Student: The target is a cystatin-B-like protein from Pygocentrus nattereri, or one domain of it: MTTMCSRPNTANQNIQTYCDEVKPRVDSRTGKTHDVFIAKTYITKPGDQTVYLVKVHVGGDTYYHVKLMKNPAALWNKAVLQSTQIGMKLNDPLQF

The starting minibinder is: MTVFEIIERELRKAEKYFGKDKEIRLLFYSAVEDLLIKMRGKSREELVEELKKALKEIREKKKELEKSEDYEKYIDMYNSTEKVVEEALRVAQ

Structure prediction before any mutation:
């Protein structure tokens, strides 16, 4: 069976909303308040469309790769932060 | 004991209850961490109101879960989160 791989997609308002939901935890875990937190592109996990990896612009030439899960069983927000990869560049590829 | 200390204690206990189910632990930790973040910098009266709102929200979610095929999977996590909020509310009042 061929698993469909997600290709990089331009972020939309739904993706930005998920990023905004997890931003307080990203701020807490990094010890920074991010004035710039703009989703640029994303992919979904092969075989698991609930998991997103999002390239987020955080100012200057610095990006984070934010891994989050959309789970309707989540209590307060629909997006659940899984990990944050800091110190990325625009051209660093999104990879699971 | 403060409301924040109660929440942190219950987080430690919940690690034992959920075993190695990474998804359920992630959901529980996420719910409690989000609660803690919302509560920072609030007065006692504001904490009581936030905890009451959180309790109402989780009780509504539990009613929806009762109709779901996923009830057995998530109900223990919802009950544990509800208990955290209930105990915190008792202390804050």

Where do they meet?

Tutor: The binder's second, third and fourth helices meet the target's N71 to K78 loop, the neighboring strands and a helix carrying R25. All structures and binding changes here are computed, not measured. Each candidate is built on and compared with the template, the best design so far.

Student: The first candidate has E to K at position 23 and Y to M at position 74. Binder E23 hydrogen-bonds to target N71, and Y74 rests on target A73. Is predicted affinity enhanced?

Tutor: No, diminished. K23 lies against target M69 without the N71 bond, while M74 still reaches A73. Either substitution could be responsible.

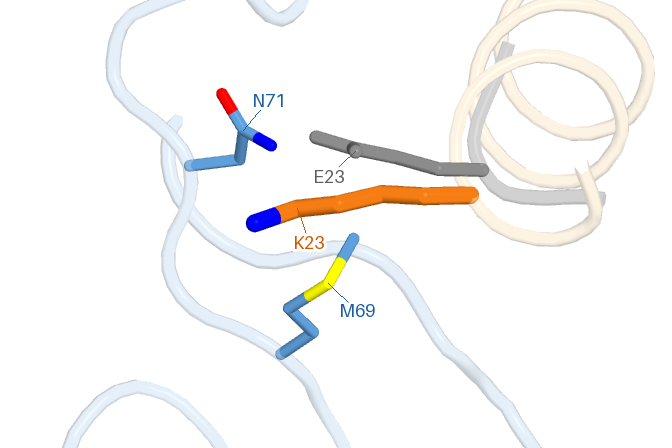
E to K at position 23 near target M69 and N71, with the old side chain gray, the new one orange and target residues blue. The close-ups each come from a single predicted structure, whose polar contacts are dashed; the discussion ignores those that don't recur across predictions.

Student: What is the impact of S to P at position 30, where serine hydrogen-bonds to target R25?

Tutor: Predicted binding strength falls sharply, leaving no reliable pose. Proline lacks the hydroxyl and probably distorts the second helix.

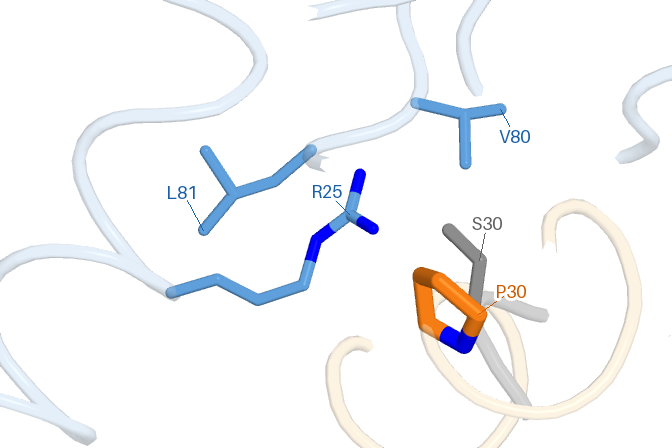
S to P at position 30, overlaid on the template's pose, with target R25, V80 and L81.

Student: Binder L27 sits against target N71 and A74. Will L to I at position 27 bind worse?

Tutor: Yes, worse in the prediction. I27 meets target M69 and P72 instead, and binder E23 loses its N71 bond. Branching nearer the backbone may fit this spot poorly.

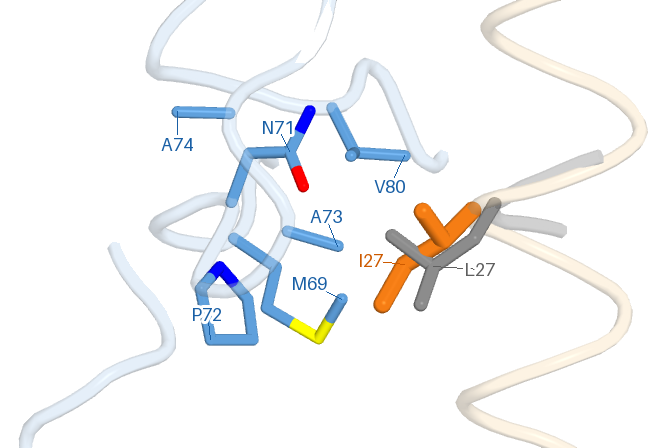
L to I at position 27, with target M69, N71, P72 and A74.

Student: Would Y to V at position 74 alone, at the contact with target A73, compromise the hold?

Tutor: Yes, the model expects so. Valine only grazes A73, and binder K61 trades its backbone bonds to target P72 and A74 for a bond to L75. Valine is probably too short.

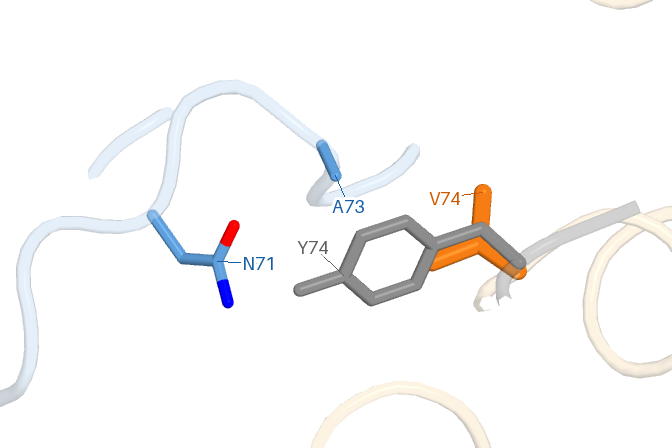
Y to V at position 74, with target N71 and A73.

Student: Next come L to I at position 35 and Y to D at position 78. Binder L35 brushes target W76, while Y78 covers target A73 and L75 and hydrogen-bonds to A73's backbone. Is affinity enhanced?

Tutor: No, predicted affinity is greatly diminished, with no dependable placement. A short, charged residue beside L75 is the likelier cause, though neither substitution is isolated.

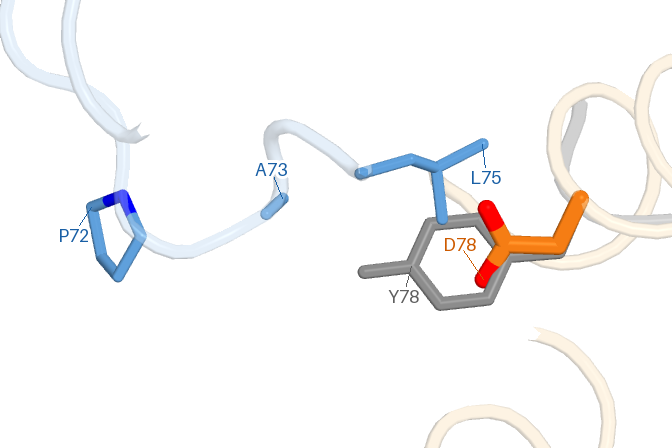
Y to D at position 78, overlaid on the template's pose, with target P72, A73 and L75.

Student: What is the impact of E to D at position 23 with Y to W at position 74, again at the contacts with target N71 and A73?

Tutor: Predicted binding strength is essentially unaffected. D23 gives up the N71 bond and skims target M69, while W74 and now binder L27 contact A73. That bond seems dispensable, unless the larger ring compensates.

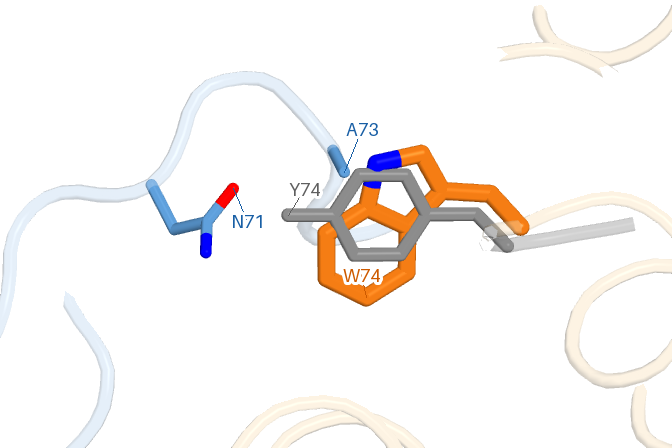
Y to W at position 74, with target N71 and A73.

Student: Take E to R at position 23 and L to P at position 26. E23 bonds to target N71, and L26 leans on target V80 and Q82. Will it bind worse?

Tutor: Yes, it is modelled as worse. R23 only brushes target Q49, and P26 only M69. Lost strand packing and a proline in the helix plausibly hurt, but arginine may contribute.

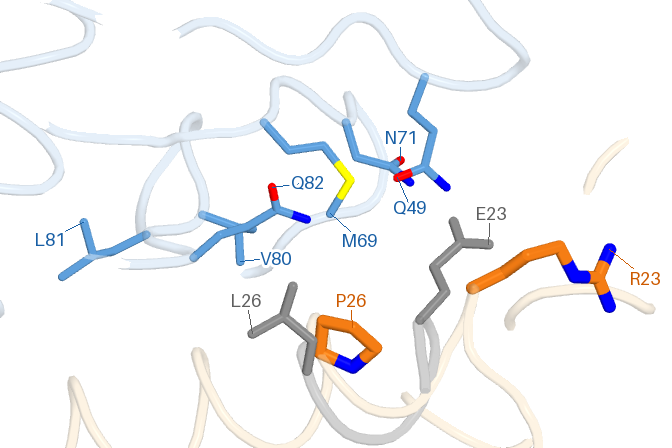
L to P at position 26 and E to R at position 23, with target Q49, M69, N71, V80 and Q82.

Student: Binder I58 nestles against target L75 and W76. Would I to Y at position 58 compromise the hold?

Tutor: Yes, severely in the prediction, and no convincing pose remains. Tyrosine probably crowds the space those target side chains occupy.

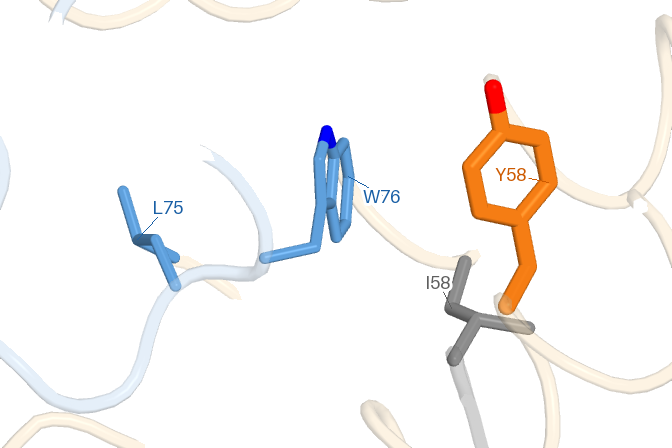
I to Y at position 58, with target L75 and W76.

Student: Binder E33 lies along target R25 and forms a salt bridge with target R29. Does E to L at position 33 enhance affinity?

Tutor: No, predicted affinity drops steeply, and the binder has no trustworthy placement. Leucine may give up the salt bridge without supplying enough packing in return.

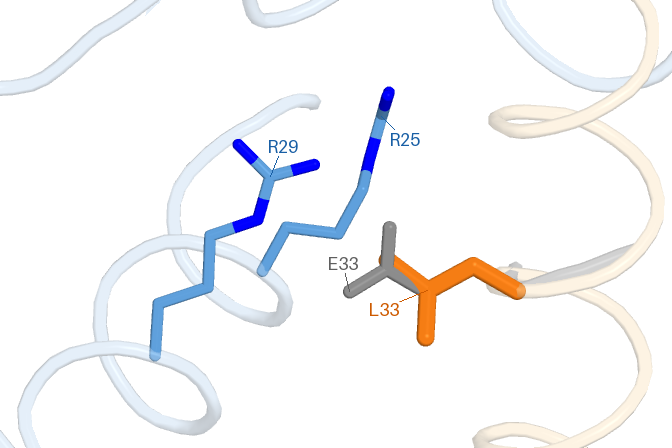
E to L at position 33, overlaid on the template's pose, with target R25 and R29.

Student: What is the impact of E to D at position 57 and Y to D at position 74? The old residues rest on target W76 and A73, respectively.

Tutor: Computed binding strength decreases greatly. D57 hydrogen-bonds to W76, but D74 hardly reaches A73, and binder A31 and A54 lose interactions with W76. Both shorter side chains may cover the loop less well.

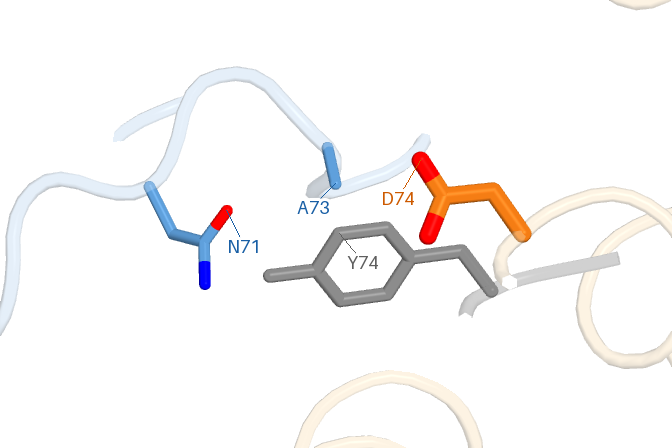
Y to D at position 74, with target N71 and A73.

Student: Now consider L to R at position 26 and D to N at position 34. L26 contacts target V80 and Q82. D34 salt-bridges target R25, touches W76 and hydrogen-bonds to N77. Will it bind worse?

Tutor: Yes, far worse by prediction, without a credible pose. Placing a charge beside V80 or removing the one facing R25 could each explain it.

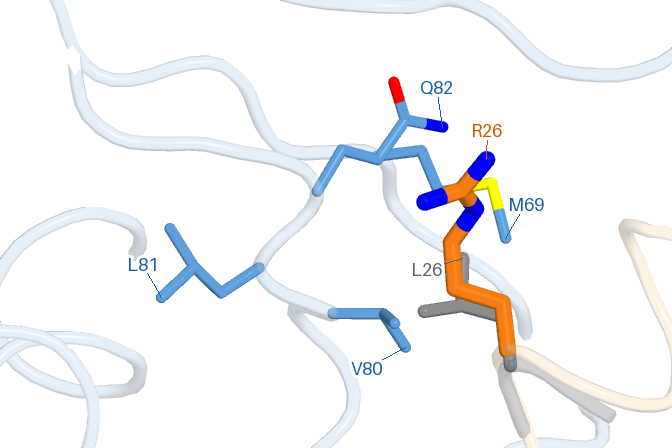
L to R at position 26, with target M69, V80, L81 and Q82.

Student: Would L to F at position 26, facing target V80 and Q82, and I to L at position 58, facing L75 and W76, compromise the hold?

Tutor: Unlikely; the predicted hold stays about the same. F26 extends to target M69 and L81, and L58 keeps both partners. These hydrophobic replacements seem to fit, but extra contact brings no clear gain.

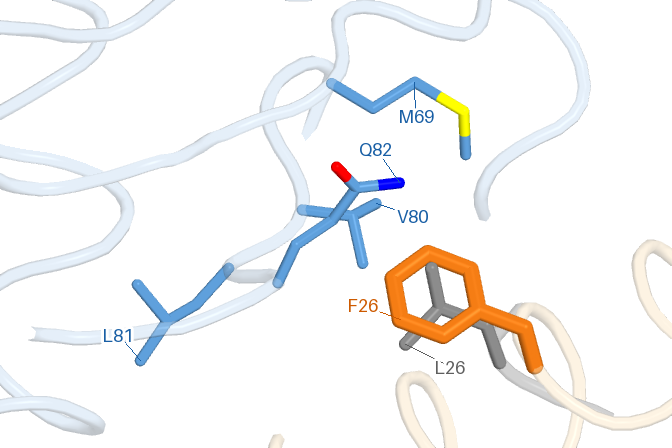
L to F at position 26, with target M69, V80, L81 and Q82.

Student: Does L to R at position 27, against target N71 and A74, enhance affinity?

Tutor: No, it is much diminished in the model, which finds no firm pose. A long, charged side chain probably cannot settle into leucine's space.

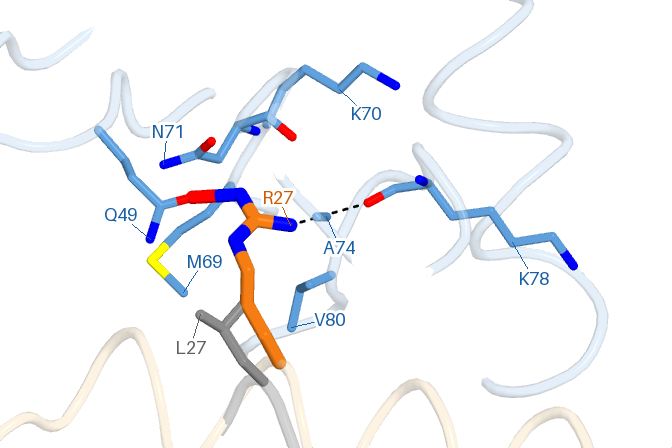
L to R at position 27, with target M69, N71, A74, K78 and V80.

Student: What is the impact of A to Y at position 31 and Y to F at position 78? A31 touches target L75 and W76, with a backbone hydrogen bond to W76. Y78 covers target A73 and L75 and bonds to A73's backbone.

Tutor: Predicted binding strength decreases. The pose shifts, with Y31 on W76, F78 on L75 and W76, and both of those hydrogen bonds gone. Added bulk at 31 or the missing hydroxyl at 78 could be responsible.

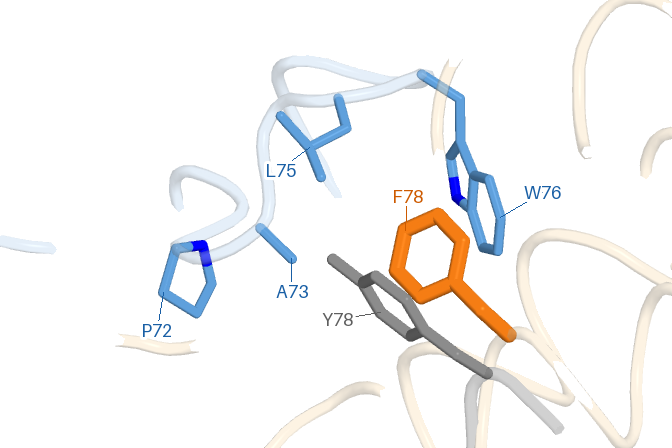
Y to F at position 78, with target P72, A73, L75 and W76.

Student: Binder K53 has no lasting contact with the target. Will K to R at position 53 bind worse?

Tutor: No, it is predicted to bind better, and it becomes the template. R53 makes no lasting contact either. Binder L26 newly reaches target M69, but the contacts do not really explain the gain.

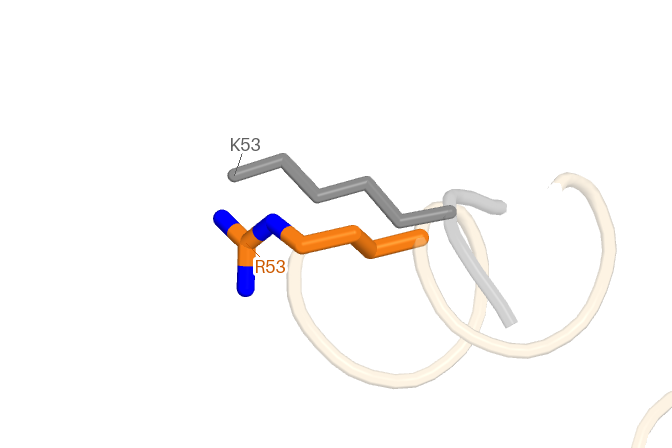
K to R at position 53, with no target residue near enough to draw.

Student: Would E to F at position 33 and S to G at position 80 compromise that template's hold? E33 meets target R25 and R29, while binder S80 has no stable target partner.

Tutor: Unlikely; the predicted hold tightens, and both substitutions are kept. F33 spreads over target P24, R25 and S28, and binder M77 reaches target L75, though G80 has no steady contact. A broad ring may repay the lost salt bridge where leucine could not, but glycine's share is unknown.

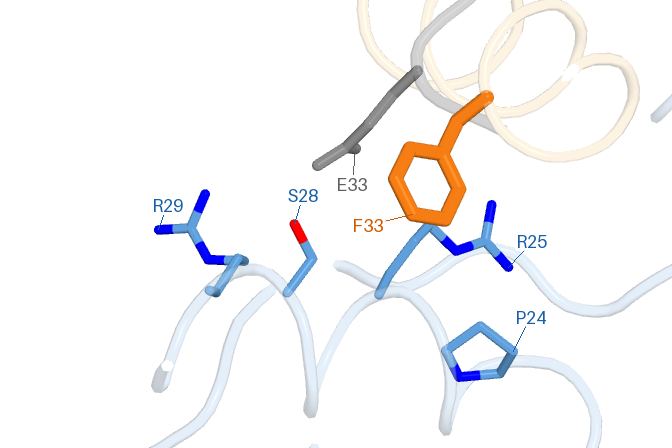
E to F at position 33, with target P24, R25, S28 and R29.

Student: Which design is best overall?

Tutor: This last one, carrying R53, F33 and G80. It is predicted to bind far better than the start, with a confidently modelled interface: MTVFEIIERELRKAEKYFGKDKEIRLLFYSAVFDLLIKMRGKSREELVEELKRALKEIREKKKELEKSEDYEKYIDMYNGTEKVVEEALRVAQ

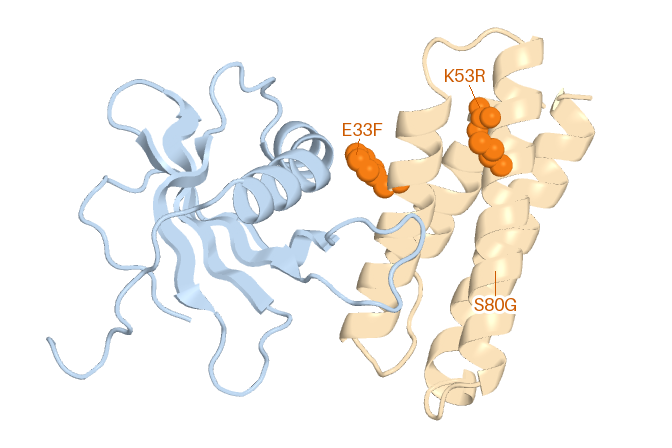
The final complex, with the target pale blue, the binder pale orange and side chains differing from the start as orange spheres.

Student: What does this target want from a binder?

Tutor: The predictions favor a close, largely hydrophobic cradle for target L75 and W76, formed by binder A31, A54, I58, M77, Y78 and T81, with D34, E57 and K61 alongside. Binder A31, K61 and Y78 also hydrogen-bond to that loop.

They favor leucine at binder position 27, leucine or phenylalanine at 26, isoleucine or leucine at 58, and a large aromatic at 74. Phenylalanine at 33 appears to suit the target helix, at least alongside G80, and arginine at 53 is favored for unclear reasons.

They disfavor proline at 30, isoleucine or arginine at 27, leucine at 33, tyrosine at 58 and valine at 74. On weaker evidence from paired substitutions, they also argue against a positive charge at 23, proline or arginine at 26, bulk at 31, asparagine at 34 and aspartate at 74 or 78.